# Fitting a minibinder to a chitinase from Stenomitos frigidus

The binder covered a largely helical surface of this chitinase, where helices from near both ends of the target sequence combined with nearby loops to form a hydrophobic patch with a polar, charged rim. All structures and binding effects described here were predicted by computation, and none was measured.

Target sequence, possibly one domain of the enzyme: MQMAPEANPQQLRQLVPHLNQAMAKFGVNTRLRQAHLLAQIAHESDRFTALEASRSGADYEGRKDLGNTQRGDGVKYKPRGLIQLVGRTNYAAASKALGVDLIHHPQRLADPELAALSAGWFWSTNQLNGDADKDDVRTVTKIVNGGYNGLDDRIQLLQAAKKALGMQSSKAKSQN

Starting design, a 79-residue minibinder: EDEDETEEEVERRIFYALLIILLLFLEMPPPNVNVDDLEVRYLPDGGLEVRYRGKVFRFPPGPEFTDEEFERFKREVRQ

Computed backbone of the complex, before any changes:
């Protein structure tokens, strides 16, 4: 199935309440913390449009590091959610933490509510508020990505989020 | 006084942050986005003014605006 990502205001309005729920639940409650979370999930989810990977997940079959040791696990536990969670081990951990059966119903992780909650859970479990409070986008990126893929994109997303959240003063006031 | 935001005000700010990200970063392909050119100003009526590379867009207060305004902004950003 082809993904056809296009900015859609109705999908956006649907996602915002779930993001607010997740941010409140997991302590992402300052503009700086919110800016960092939004930048990372925007990058990971192709600007909030990709809640499920378009590829089948077959490439993840047999990956012991993901816990994909049973036949069909690659397809079952393909990347889903705002953080693109992948693999049986990670799905089981999210299932336990969120109190929802994601092992037998993995597709549910693409539902907007669980897509947002799993991002908040990942953030909290990795203590990313601490790095966000330092405005340390490189460390946040390292933890979310496992490396620095797309760091320039994440930095631009972060600055856009800061401006949109009202954190950046007018530069005309401070730079003249 | 500025720190006493209601849940509705927070939700509106998050909505606009997602909106700006979608319109600039999804509809205008990288690497052409330059956030130094982006200026965002909340208006007294609760709406939002966005300035980007000589283009100025104003969104009405709240999380709603017409689909026509949204489609116009998408076309302008794509050019």
């Amino acid at each position: 199935m082809q993904m056809a990502p296009e900015a859609n205001p109705q999908q956006l309005r649907q996602l915002v309440p779930h993001l607010n729920q997740a941010m409140a639940k997991f302590g992402v409650n300052t503009r700086l913390r919110q800016a960092h979370l939004l930048a990372q999930i925007a990058h990971e989810s192709d600007r909030f449009t990709a809640l499920e990977a378009s590829r089948s997940g077959a490439d993840y079959e047999g990956r012991k590091d993901l816990g994909n040791t049973q036949r069909g696990d690659g397809v079952k536990y393909k990347p889903r959610g705002l953080i693109q969670l992948v693999g049986r081990t990670n799905y089981a951990a999210a299932s336990k933490a969120l109190g929802v059966d994601l092992i037998h119903h993995p597709q549910r992780l693409a539902d907007p509510e669980l897509a947002a909650l799993s991002a908040g859970w990942f953030w909290s479990t990795n203590q990313l508020n601490g790095d966000a409070d330092k405005d340390d986008v490189r460390t946040v990126t390292k933890i979310v990505n496992g490396g620095y893929n797309g760091l320039d994109d994440r930095i631009q997303l972060l600055q856009a989020a800061k401006k949109a959240l009202g954190m950046q003063s007018s530069k005309a006031k401070s730079q003249n | 006084e500025d720190e006493d935001e209601t849940e509705e005000e927070v939700e509106r700010r998050i909505f606009y942050a997602l909106l700006i990200i979608l319109l600039l970063f999804l509809e205008m392909p990288p690497p052409n986005v330059n956030v130094d050119d982006l200026e965002v100003r909340y208006l007294p009526d609760g709406g939002l003014e966005v300035r980007y590379r000589g283009k100025v867009f104003r969104f009405p207060p709240g999380p709603e605006f017409t689909d026509e305004e949204f489609e116009r902004f998408k076309r302008e950003v794509r050019q």

The binder's first helix laid I14, L18, I21, L22 and F25 across the patch, which included target L12, L19, F48 and L157. Binder V35, L38 and V40 met the target helix around K163, while binder E5 and K74 formed salt bridges with target R31 and E6, respectively. Each variant was made from the best design so far, called the working design.

## 1. V35A and L38Y

V35A with L38Y was worth a look, because it was predicted to impair binding. Alanine no longer packed against target Q156 and A160, though it gained a backbone hydrogen bond to the former. Tyrosine kept leucine's contacts and bonded to the backbone of target A160. The reduced packing, and a lost hydrogen bond from binder F25 to target R47, may have outweighed these gains.

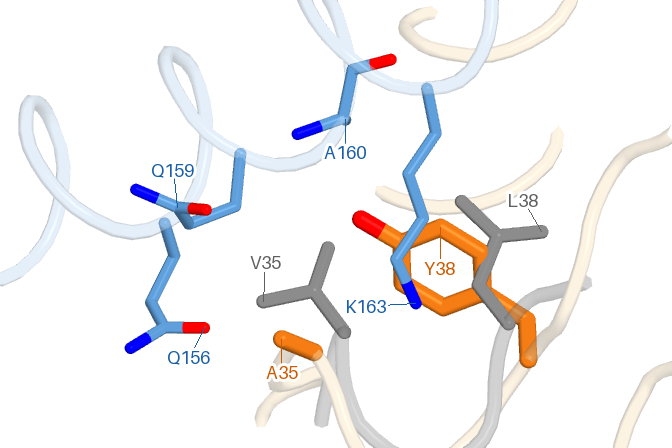
V35A and L38Y, with old side chains in gray, new ones in orange, and target Q156, Q159, A160 and K163 in blue. These views use one predicted model apiece and draw its polar contacts as dashes; the text goes by what most predictions agree on, which may be fewer bonds.

## 2. L38I and K74Y

Computed against the working design, L38I with K74Y was strongly negative for binding. Isoleucine kept the backbone hydrogen bond to target K163 but lost the packing on target A160 and K163. Tyrosine gave up the salt bridge to target E6 and found no lasting partner. Either loss could have mattered.

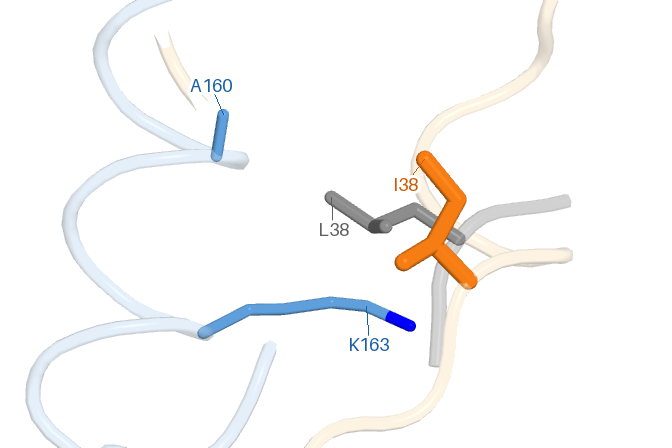
L38I beside target A160 and K163.

## 3. L18M and L22I

Applied to the working design, L18M with L22I favored predicted binding. Methionine retained target L12, L19, L38 and F48 as neighbors and also reached target L15 and V16, suggesting that its flexible chain followed the hydrophobic surface more closely. Isoleucine added contact with target F48. Neither edit was tested alone, and both were carried forward.

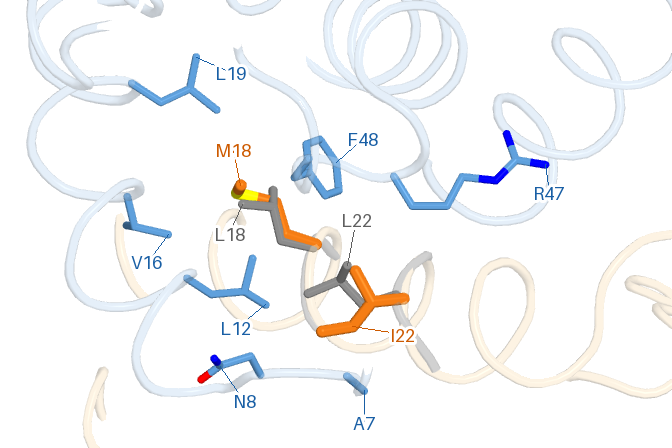
L18M and L22I among target A7, L12, V16, L19, R47 and F48.

## 4. R13M and E27D

R13M with E27D deserved attention, because it greatly impaired modelled binding. The edits relieved like-charge pairings with target R31 and E6, and methionine packed against target R31 and L165. However, the shorter aspartate lost the hydrogen bond to the backbone of target A7 and only grazed target P5. That bond may have been worth more than the relief of repulsion.

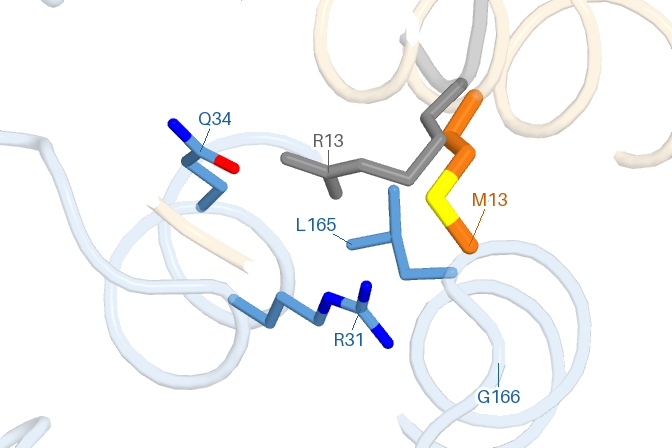
R13M near target R31, Q34 and L165.

## 5. A17Y, V35T, F65Y and R78Y

For A17Y, V35T, F65Y and R78Y together, the computed outcome was strongly negative for binding. The variant could not be placed reliably, so its contacts were unknown. Binder A17 had rested against target L165, and crowding by the much larger tyrosine was one possible cause.

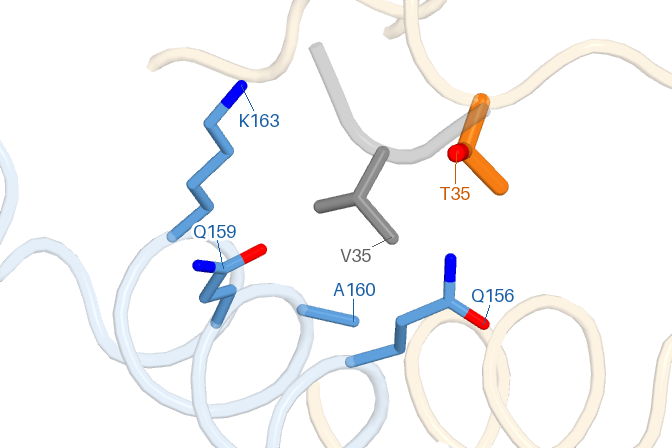
V35T laid onto the earlier design's pose, beside target Q156, Q159, A160 and K163.

## 6. F15E, I22V, E27V and V35H

Introduced into the working design, F15E, I22V, E27V and V35H strongly disfavored predicted binding. Glutamate lost the aromatic ring's packing on target L12 and R13. Binder V22 no longer reached target R47, and binder V27 lost the hydrogen bond to target A7. Histidine preserved most contacts at position 35, so the cost more plausibly lay along the first helix.

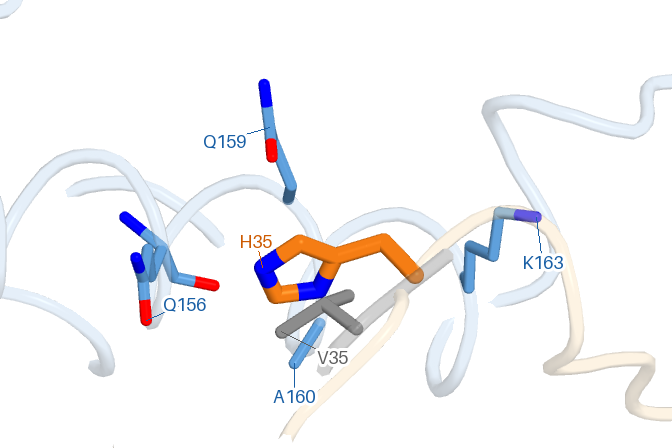
V35H beside target Q156, Q159, A160 and K163.

## 7. E3Y, I21R, F25L and P30K

E3Y, I21R, F25L and P30K merited a look, because together they were expected to impair binding severely. No dependable pose emerged. Binder I21 had lain against target A42, F48 and L157, a nonpolar setting likely to suit arginine poorly. Removing the ring at binder position 25 may have added to the cost.

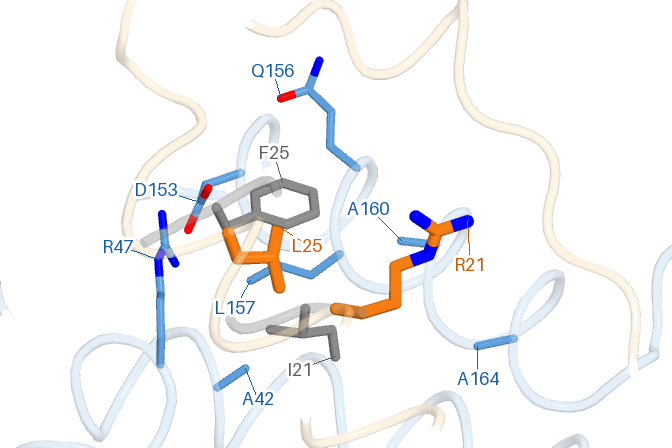
I21R and F25L laid onto the earlier design's pose, near target A42, R47, L157 and A160.

## 8. D2H, E11Y, R13Q and V35S

Computed against the working design, D2H, E11Y, R13Q and V35S came out strongly negative for binding. Previously, binder E11 had touched target V16 and N20, binder R13 had lain against target R31, and binder V35 had covered the helix around target A160. The variant's placement was uncertain, and the contacts did not identify a cause.

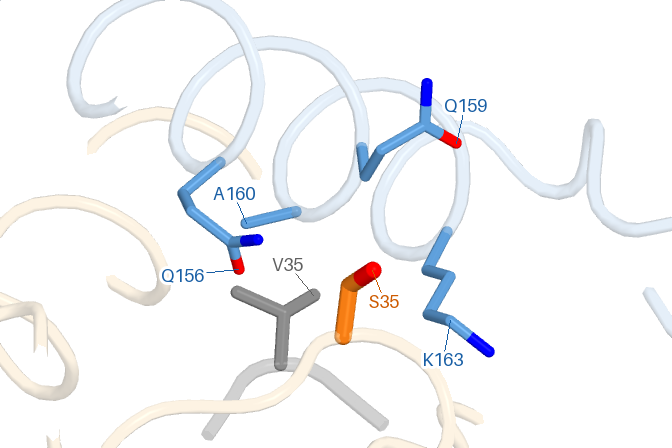
V35S with target Q156, Q159, A160 and K163.

## 9. E5R and V33L

Applied to the working design, E5R with V33L disfavored modelled binding. The charge reversal removed the salt bridge to target R31, while leucine, like valine before it, merely brushed target Q156. The lost charge pair was therefore the likelier explanation.

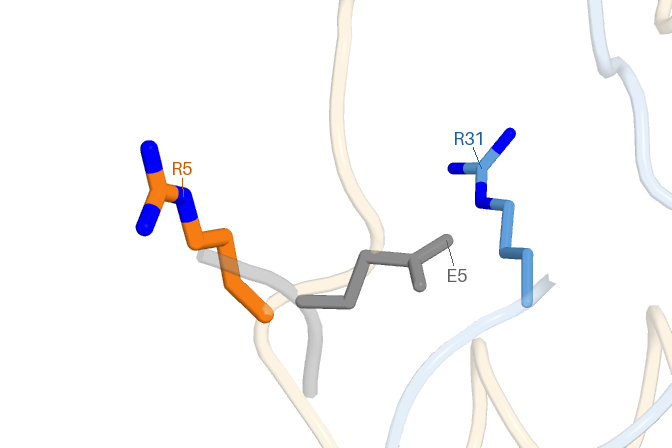
E5R and target R31.

## 10. F25W, V35Y, D36T and L38Q

F25W, V35Y, D36T and L38Q were worth examining, because together they sharply impaired predicted binding. Binder F25, V35 and L38 had all packed around target A160. Two larger rings and a polar amide may have fitted poorly there, although no trustworthy pose was available to show it.

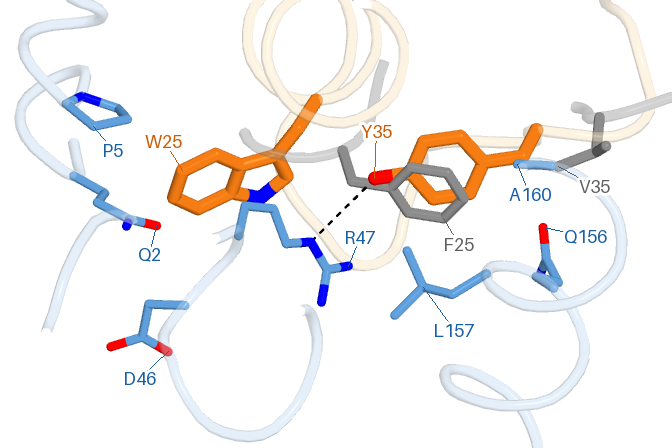
V35Y and F25W near target R47, Q156, L157 and A160.

## 11. A17L and V40Y

The computed effect of A17L with V40Y was strongly negative for binding, and the binder's position was left unresolved. Binder A17 had touched target L165, and binder V40 had touched target K163 and A164. As in variant 5, added bulk near this helix end may have obstructed a close approach.

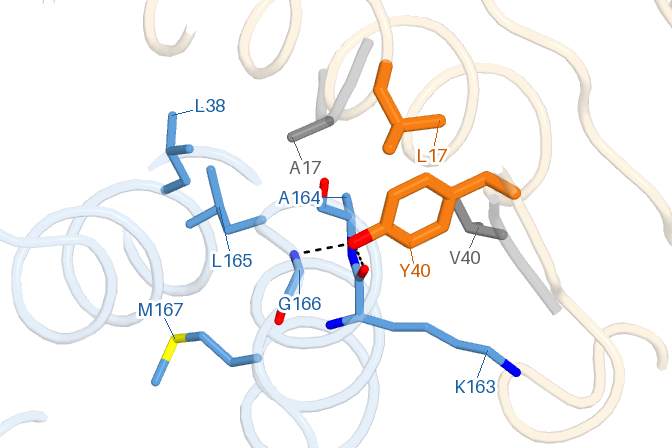
V40Y and A17L near target L38, K163, A164 and L165.

## 12. M18E and K74I

Made in the working design, M18E with K74I heavily disfavored predicted binding. No reliable complex was obtained. Glutamate put a charge at a position that had been surrounded by hydrophobic residues such as target L12, L19 and F48, probably a costly place to shed water. Isoleucine also removed the charge that had paired with target E6.

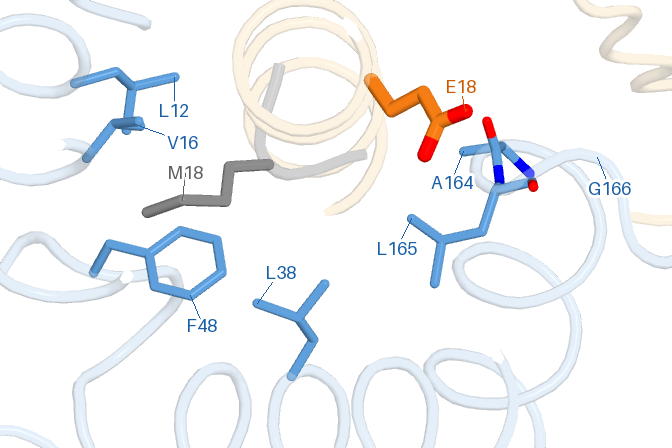
M18E laid onto the earlier design's pose, among target L12, V16, L38 and F48.

## 13. F25M and E64Q

F25M with E64Q deserved a look, because it was predicted to impair binding greatly. Methionine kept contact with target R47 but lost target Q156, L157 and A160, and binder I22 and L26 also stopped packing on that arginine. Binder E64 had only skimmed target R13, so the loss of the broad phenylalanine ring seemed the more probable cause.

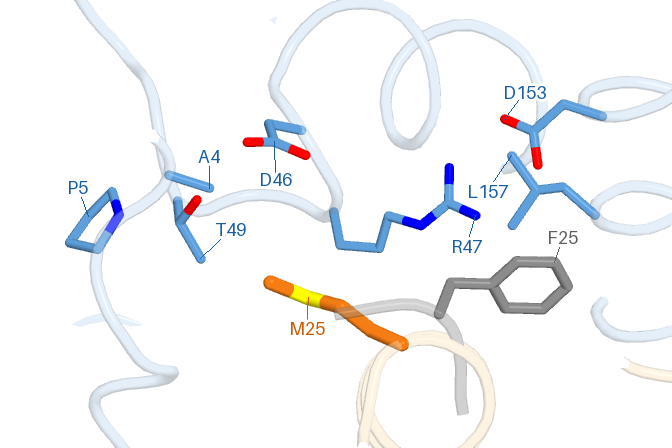
F25M near target D46, R47, D153 and L157.

## 14. D2E, F15Y, L19M and I22Q

Computed against the working design, D2E, F15Y, L19M and I22Q were positive for binding. Glutamine gave up packing on target F48 but formed hydrogen bonds to target Q11 and the backbones of target N8 and R47, suggesting that an amide suited this polar edge of the patch.

Binder E2 reached target T30 and bonded to the backbone of target R31. Tyrosine kept phenylalanine's partners, while methionine drew back from target L12. The new hydrogen bonds plausibly helped, though no edit was isolated. All four were carried forward.

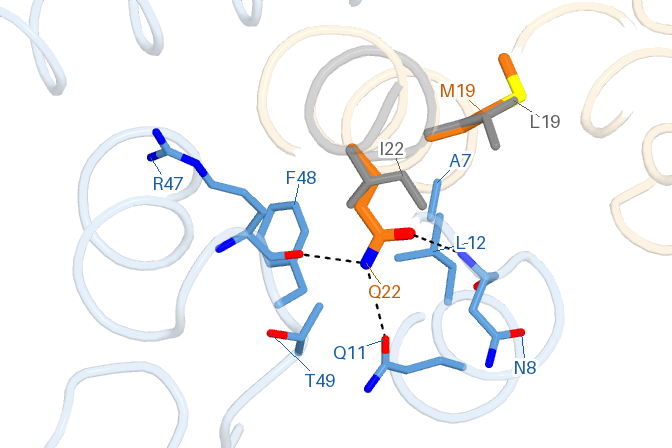
I22Q and L19M near target N8, Q11, L12, R47 and F48.

## 15. I14L and D67Q

Applied to the working design, I14L with D67Q disfavored predicted binding. Leucine exchanged contacts with target V16 and Q34 for target L19 and N20. The neutral glutamine lost the salt bridge to target R13 and most contact with target P9. Binder F70 and K74 also lost contacts, hinting that the second helix sat less snugly.

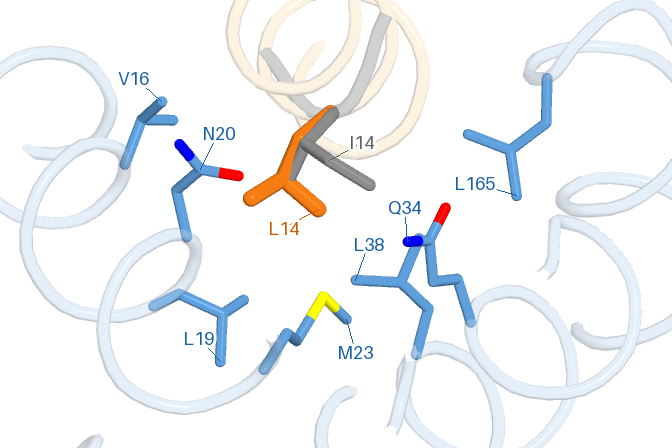
I14L among target V16, L19, N20, M23 and Q34.

## 16. E3D, L23F, L26F and R78K

E3D, L23F, L26F and R78K were worth a look, because together they impaired modelled binding. Binder positions 3 and 23 stayed peripheral, and binder F26 added contact with target T49. However, lysine did not keep arginine's salt bridge to target E6, and binder I21 and F25 lost target L157 and A160, respectively. These losses may have exceeded the gain.

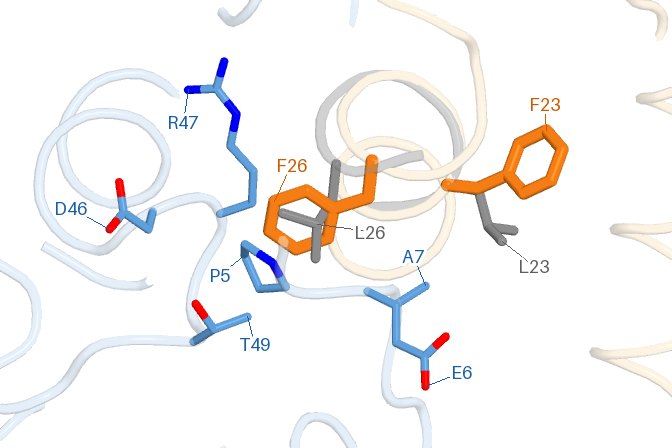
L26F and L23F near target P5, E6, A7, R47 and T49.

## 17. M18L, L26H, E27L and K74Y

For M18L, L26H, E27L and K74Y, the computed outcome was negative for binding. Binder L18 lost target L15 and V16 while gaining target L38, and histidine lost target P5 and E6. The other two edits removed hydrogen bonds to the backbone of target A7, and K74Y also broke a salt bridge to target E6. Both core and rim may have contributed.

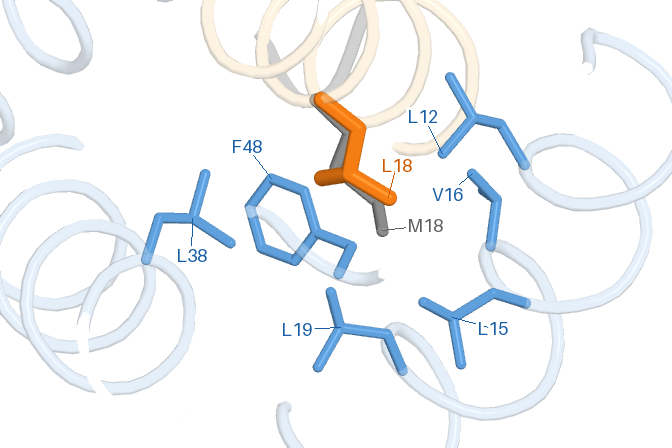
M18L among target L12, L15, V16, L19, L38 and F48.

## 18. Q22R and L38E

Introduced into the working design, Q22R with L38E disfavored predicted binding. Arginine kept the bond to the backbone of target R47 and touched target F48, but lost the bonds to target N8 and Q11. Glutamate retained none of leucine's contacts with target A160 and K163, and formed no salt bridge with that lysine. Either change could have explained the decline.

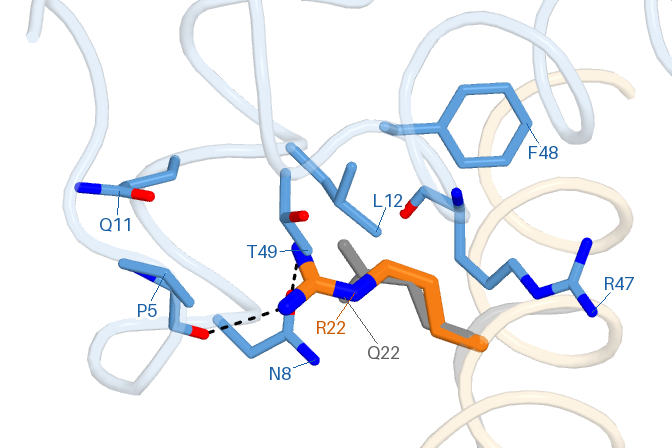
Q22R near target N8, Q11, L12, R47 and F48.

## The final design and the target's preferences

Variant 14 was the best overall. It differed from the start by D2E, F15Y, L18M, L19M and L22Q, and was predicted to bind far better, with a confidently modelled interface.

Final design: EEEDETEEEVERRIYYAMMIIQLLFLEMPPPNVNVDDLEVRYLPDGGLEVRYRGKVFRFPPGPEFTDEEFERFKREVRQ

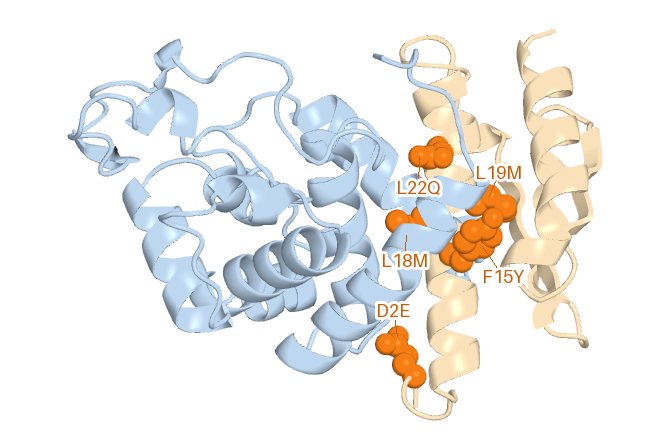
The final complex, with the target in pale blue, the binder in pale orange and side chains that differ from the start as orange spheres.

Because edits always came in groups, preferences at single positions remained inferences. The predictions favored a hydrophobic face on the binder's first helix: isoleucine at 14 and 21, an aromatic ring at 15, methionine at 18 reaching into the patch, and phenylalanine at 25 spanning target R47 and L157. Beside the helix carrying target A160 to L165, they favored small or aliphatic side chains, namely binder A17, V35, L38 and V40.

At the rim, they favored polar groups with the right reach: binder Q22 bonding to target N8, Q11 and R47, and binder E27 to target A7. They also favored acidic binder E2 and E5 near target R31, binder D67 opposite target R13, and basic binder K74 and R78 opposite target E6. The changes to avoid, by these predictions, were charge at binder positions 18 or 21, bulk at 17 or 40, loss of the ring at 25, and removal of the rim's salt bridges and hydrogen bonds.